Q: The target is Protein SLM4 from Cyberlindnera fabianii: MVMLVARNFDDLLRQGLTPVPTTSKIVHALTITQPSGTPLSTVTQANDTHSLTKVKMYALVAVRQGISEEVSRLEIEDKDVYCCLVPGTQLGVVAVCEKGYPQGIIIKRMRNLRENLTELKKFEIDEEYGDGY

The starting design is a 94-residue minibinder: DSKKIKKLLKKLDSLISKAKKFFKKHIKPKFGISDEEVDDFFSILGSYLKNLIKKNAGRKITLNFIIKEFKEIMKSFVSPGDVDDLFSKLKFFQ

The predicted pose of the binder on its target:
């Protein structure tokens, strides 16, 4: 069950990594995180140099900025970091984008992911009791 | 005031530098993380806290507010005991 669930989230998140013809800029990573910044699922570009620790840190500061169902944006260092809340959960969807990535595209993709992730509530766990992957 | 913000940013730079040195010496060995990962962690943290200071320039922002946010972020990444140990070593008015 847990492996099948993680595989399904990865497939959904990968849609947001698809290249766009209007720019060479990329989405480095997409992740689904708990309020603590602990990831449930993370996908990255092939050969991306961002460690999971680095992605976790970007996600944490984006959530700390303030999270709501509306997609918000944080400019930090050389990245644009977008996040939104999955409705009915405490989970955030976070995208780590190259600075200047087209806002309209990533916001639309995150809205679609948010809508497609309606089953996340089944798999939300308390960090104090989470001993599964 | 611009002068107050510049003073807070300078104090934050000092706090980040001291915290990074402490982290590399006393905490990094416990977690098996690289110097590069520590550098990235504090770079991102520092940038976020600087943005927080700048965004709140027209409000009553204090060093204590910045330290509180710093501490809360650290708790999400390392154990609370290690956070407490770090901040006990940084008690000199940061």

A: All structures and binding outcomes here are computed, not measured.

Q: The first trial makes Asp40Glu, Glu72Leu and Phe77Gly in the binder. On the target, Asp40 rests against Lys54, Glu72 grazes Arg64, and Phe77 meets Thr53 and Lys56. What happens?

A: The variant is predicted to bind far worse, with no reliable placement on the target. Glycine removes a large hydrophobic side chain and may loosen helix 3, though any of the substitutions could contribute.

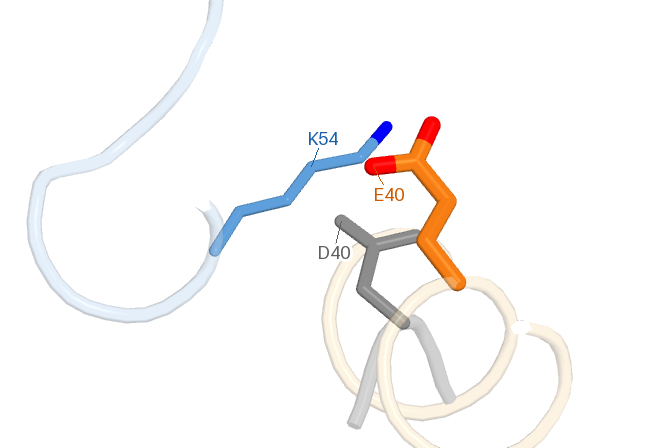
Asp40Glu beside the target's Lys54, with the old side chain gray, the new one orange and target residues blue. Dashes in these pictures mark polar contacts in a single prediction; the text follows the consensus of the predictions, so the two can differ.

Q: What about Phe41Ile alone? Phe41, in the binder's helix 2, lies against the target's Met57.

A: Computed binding goes up sharply, making this the incumbent. Ile41 touches both Thr53 and Met57, while the binder's Glu37 and Glu72 settle against the target's Thr53 and Arg64. The smaller, branched side chain probably lets the helices seat more snugly.

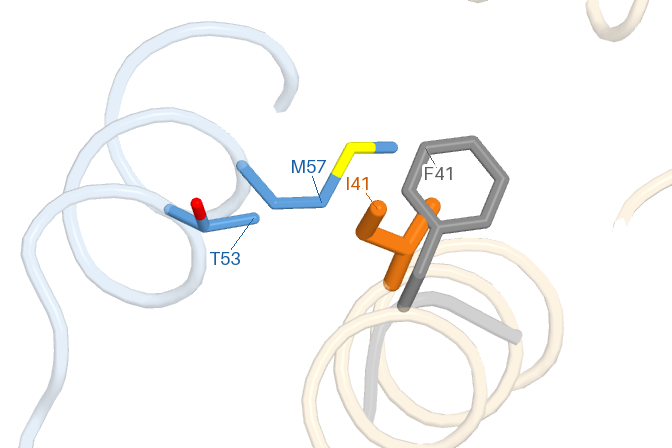
Phe41Ile with the target's Thr53 and Met57.

Q: Next come Glu37Gln and Ile44Lys. Glu37 hydrogen-bonds to the target's Thr53, and Ile44 sits against its Met57, Tyr58 and Val61.

A: This design is predicted to bind much more weakly, and its position is uncertain. Burying lysine's charge in that hydrophobic patch is the likely cost, although Gln37 may share the blame.

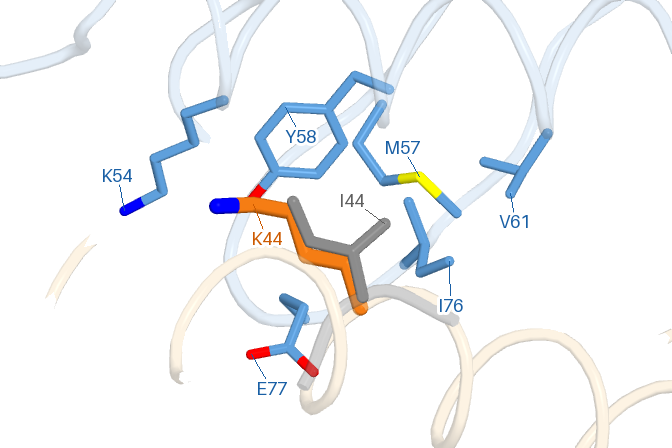
Ile44Lys, laid onto the earlier design's pose, near the target's Met57, Tyr58 and Val61.

Q: And Ile33Arg, Tyr48Asp and Glu72Asp? Ile33, in a loop, brushes the target's Thr53; Tyr48 covers its Val61, Arg64 and Gln65; Glu72 leans on Arg64.

A: Computed binding goes down steeply, and no dependable complex emerges. A short, charged aspartate presumably cannot cover Val61 as a ring does, but its effect is not isolated.

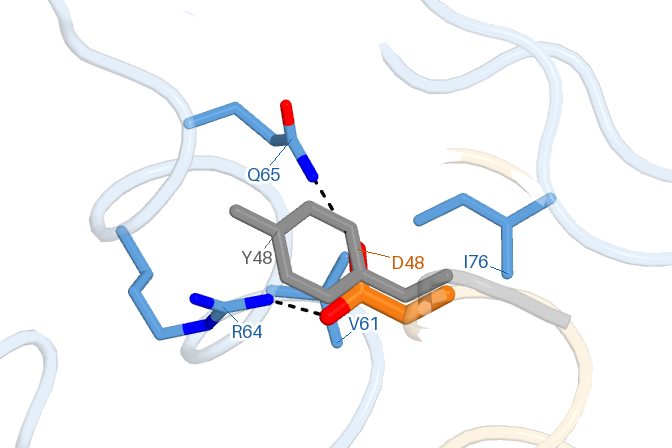
Tyr48Asp with the target's Val61, Arg64, Gln65 and Ile76.

Q: How do Ile33Tyr and Phe77Leu fare? Ile33 only just reaches the target's Thr53, and Phe77 now contacts its Lys56, Met57 and Leu60.

A: The pair is predicted to bind better and joins the incumbent. Tyr33 makes fuller contact with Thr53, and Leu77 keeps all of phenylalanine's partners. Longer reach from the loop, an easier fit in helix 3, or both could explain it.

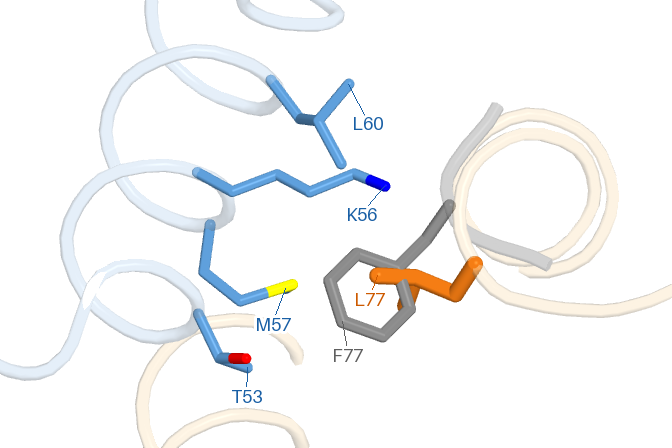
Phe77Leu with the target's Thr53, Lys56, Met57 and Leu60.

Q: Now take Asp40Glu and Ser76Tyr. Asp40 forms a salt bridge with the target's Lys54. Ser76 hydrogen-bonds to its Thr38, touches Leu60 and shares a backbone hydrogen bond with Lys56.

A: Computed binding is about level, so the incumbent stays. Glu40 trades the salt bridge for a hydrogen bond to the target's Ser51, and Tyr76 trades the Thr38 bond for contact with its Ser36. The exchanges may roughly cancel.

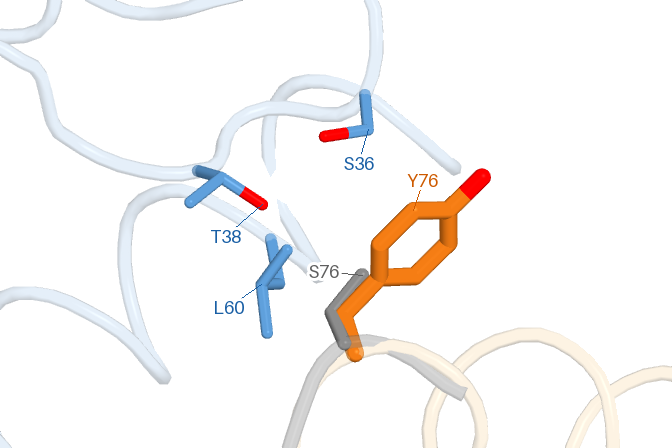
Ser76Tyr with the target's Ser36, Thr38 and Leu60.

Q: What of Ser43Asn and Asn51Lys? Both face a target strand and its adjoining loop, where Ser43 hydrogen-bonds to Glu77 and Asn51 skims Glu75.

A: The design is predicted to bind about as well, and neither is kept. Asn43 loses the hydrogen bond, while Lys51 bonds to the backbone of Glu75 and touches the target's Ile76, perhaps compensating.

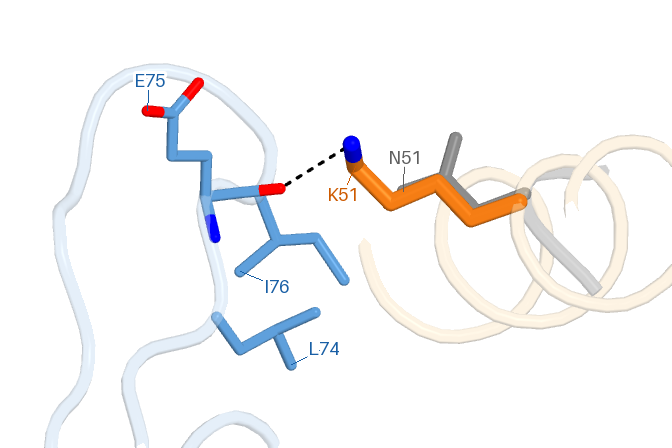
Asn51Lys with the target's Leu74, Glu75 and Ile76.

Q: Another trial pairs Lys55Phe with Leu77Gln. Lys55 has a glancing contact with the target's Gln65, and Leu77 nestles against its Lys56, Met57 and Leu60.

A: It is predicted to bind far more weakly. Phe55 finds no consistent partner, Gln77 loses Leu60, and the binder's Ser47 loses its hydrogen bond to the target's Glu77. A polar amide probably suits the surface around Met57 and Leu60 poorly, though Phe55 may also matter.

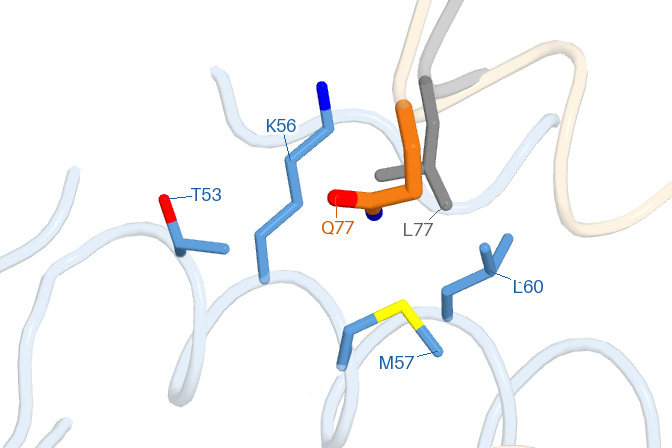
Leu77Gln with the target's Thr53, Lys56, Met57 and Leu60.

Q: What follows from Glu37Lys and Glu72Tyr? Glu37 hydrogen-bonds to the target's Thr53, and Glu72 lies along its Arg64.

A: Computed binding goes down a long way. Both new residues touch the same partners, but the Thr53 hydrogen bond disappears, as does the salt bridge from the binder's Asp40 to the target's Lys54. Making the binder more positive opposite a face rich in positive charge is a plausible cause.

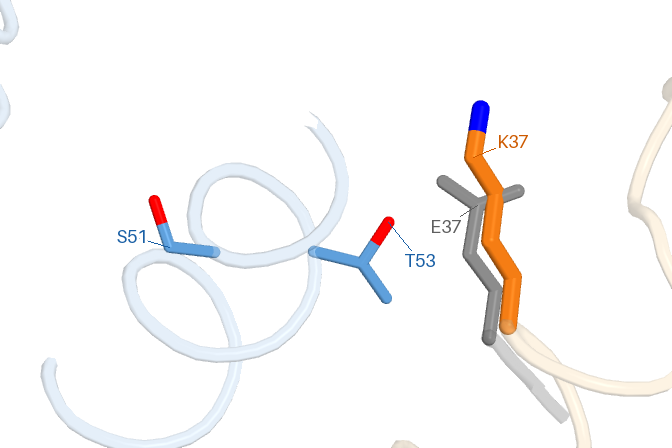
Glu37Lys with the target's Ser51 and Thr53.

Q: Consider Leu45Phe, Glu72Lys and Leu77Met. On the target, Leu45 grazes Met57, Glu72 meets Arg64, and Leu77 contacts Lys56, Met57 and Leu60.

A: Together they are predicted to bind much worse. Phe45 and Met77 keep the old contacts, but Lys72 puts a positive charge beside Arg64, which suggests repulsion. The bulk of Phe45 could also disturb the binder's fit.

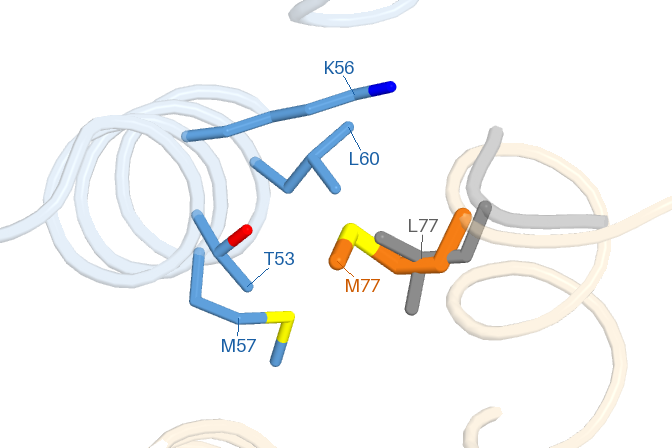
Leu77Met with the target's Thr53, Lys56, Met57 and Leu60.

Q: And Leu77Met by itself, at that same patch?

A: Computed binding hardly moves, and Leu77 stays. Methionine, also flexible and hydrophobic, reaches the same target residues. The previous loss therefore probably comes from Phe45, Lys72 or both.

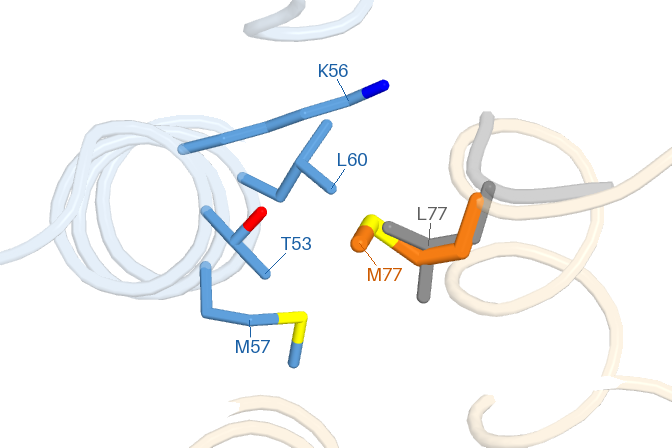
Leu77Met as a single substitution, near the target's Lys56, Met57 and Leu60.

Q: Next are Glu37Asp, Asp40Glu and Glu72Ser. The old residues hydrogen-bond to the target's Thr53, form a salt bridge with its Lys54 and touch its Arg64, respectively.

A: This variant is predicted to bind far more weakly. Asp37 turns to the target's Ser51 and Lys54, Glu40 reaches its Tyr58 but nears its like-charged Asp78, and Ser72 hydrogen-bonds to Arg64. The binder's Ser47 and Ser76 each lose a hydrogen bond. The new polar contacts may come at the price of a poorer overall fit.

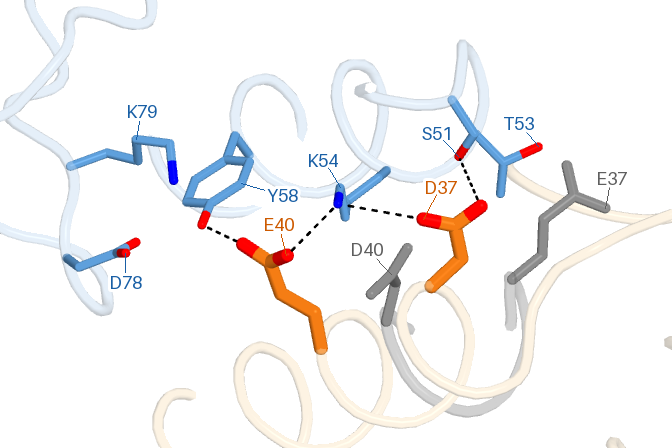
Asp40Glu and Glu37Asp near the target's Ser51, Thr53, Lys54, Tyr58 and Asp78.

Q: What about Glu37Pro, Ile44Lys and Glu69Asn? Glu37 bonds to the target's Thr53, Ile44 covers its Met57, Tyr58 and Val61, and Glu69 forms a salt bridge with its Arg64.

A: Computed binding goes down heavily, with no trustworthy docked arrangement. Lys44 is again a suspect, but proline can strain a helix and Asn69 gives up the charge that pairs with Arg64.

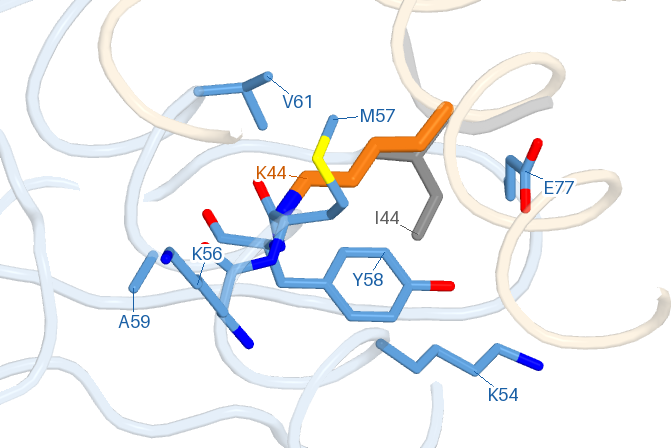
Ile44Lys, laid onto the earlier design's pose, near the target's Lys54, Met57, Tyr58 and Val61.

Q: How about Glu37Asp, Tyr48Trp and Ser76Gln? On the target, Glu37 bonds to Thr53, Tyr48 spans Val61, Arg64 and Gln65, and Ser76 engages Thr38, Lys56 and Leu60.

A: The design is predicted to bind more tightly and becomes the incumbent. Asp37 keeps the Thr53 bond this time. Trp48 extends to the target's Ile76 and hydrogen-bonds to Gln65, while Gln76 adds a bond to its Ser36. The binder's Ile73 also gains Leu60 and Val61. Broader coverage and added hydrogen bonds may both help, but no single substitution can be credited.

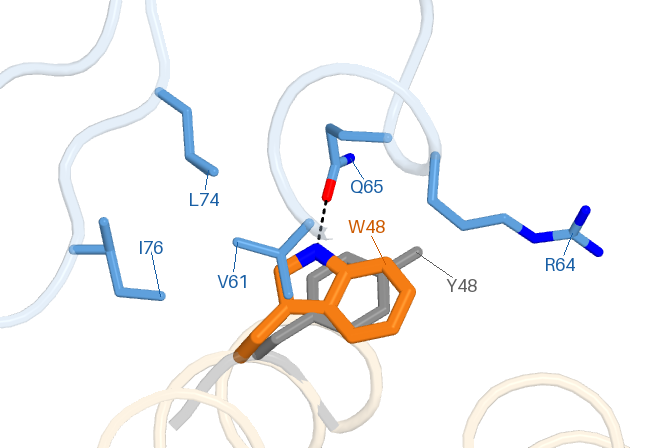
Tyr48Trp with the target's Val61, Arg64, Gln65, Leu74 and Ile76.

Q: Now Glu72Ala, Gln76Phe and Leu77Met. Glu72 touches the target's Arg64, Gln76 bonds to its Ser36 and Thr38, and Leu77 meets its Lys56, Met57 and Leu60.

A: Computed binding is essentially unchanged, so the incumbent holds. Ala72 scarcely reaches Arg64, Phe76 loses those hydrogen bonds but still touches Ser36 and Leu60, and Met77 keeps leucine's contacts. Neither the acid at 72 nor those bonds seem essential.

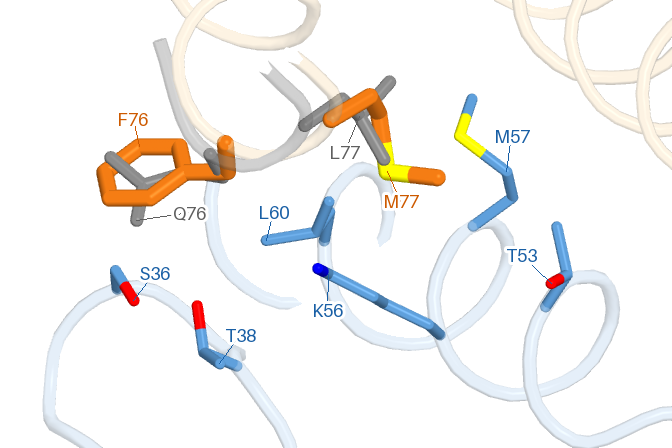
Gln76Phe and Leu77Met near the target's Ser36, Thr38, Lys56, Met57 and Leu60.

Q: What do Ile44Met, Glu72Ala and Ile73Val do? Ile44 sits on the target's Met57, Tyr58 and Val61, Glu72 on its Arg64, and Ile73 on its Leu60, Val61 and Arg64.

A: They are predicted to bind far worse. Met44 additionally reaches the target's Ile76 and Glu77, and Ala72 touches Arg64, but Val73 retains only Leu60. Since Ala72 appears tolerated in the preceding trial, crowding by Met44 or a gap left by Val73 is the likelier cause.

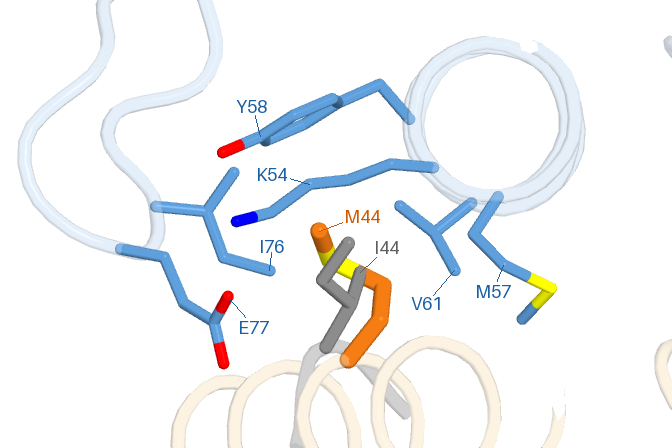
Ile44Met with the target's Met57, Tyr58, Val61, Ile76 and Glu77.

Q: And Gln76Asn alone? Gln76 hydrogen-bonds to the target's Ser36 and Thr38, touches its Leu60 and shares a backbone bond with its Lys56.

A: It is predicted to bind about equally well, and Gln76 stays. The shorter amide keeps the same hydrogen bonds and the Leu60 contact, which probably explains the tie.

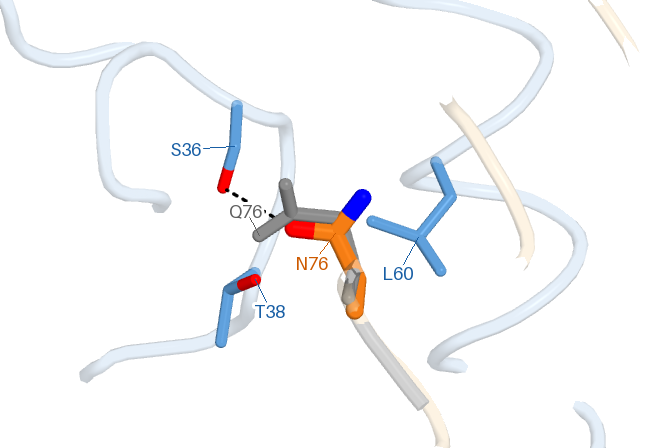
Gln76Asn with the target's Ser36, Thr38 and Leu60.

Q: Which design is best overall?

A: The incumbent carrying Ile33Tyr, Glu37Asp, Phe41Ile, Tyr48Trp, Ser76Gln and Phe77Leu has a confidently modelled interface and is predicted to bind far better than the start: DSKKIKKLLKKLDSLISKAKKFFKKHIKPKFGYSDEDVDDIFSILGSWLKNLIKKNAGRKITLNFIIKEFKEIMKQLVSPGDVDDLFSKLKFFQ

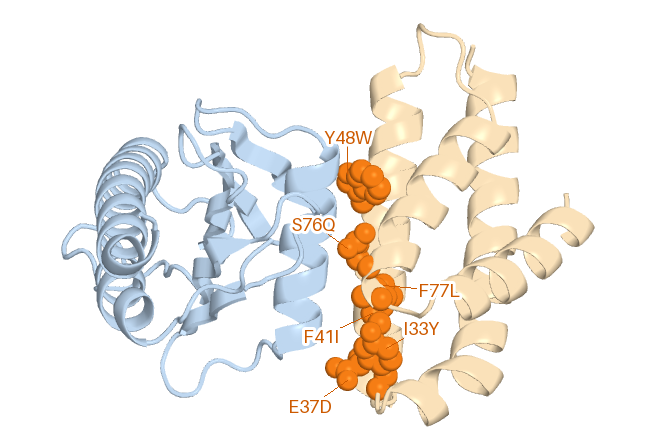
The final complex, with the target pale blue, the binder pale orange and side chains that differ from the start as orange spheres.

Q: What does this target want from a binder?

A: The predictions favor well-fitted hydrophobic side chains along the target helix bearing Met57, Tyr58, Leu60 and Val61. In the binder, that means isoleucine at 41, the one gain traced to a single substitution, isoleucines at 44 and 73, leucine or methionine at 77, and a large aromatic at 48.

Around that core, the favored design sets Tyr33 and Asp37 against the target's Thr53, Asp40 by its Lys54 and Glu69 opposite its Arg64. The binder's Ser43 and Ser47 hydrogen-bond to the target's Glu77. Binder position 76 appears permissive, taking amides or aromatics.

Though the evidence comes from combined substitutions, the predictions argue against charge at binder positions 44 and 48, glycine or glutamine at 77, lysine at 37 or 72, and resizing the isoleucines at 44 and 73.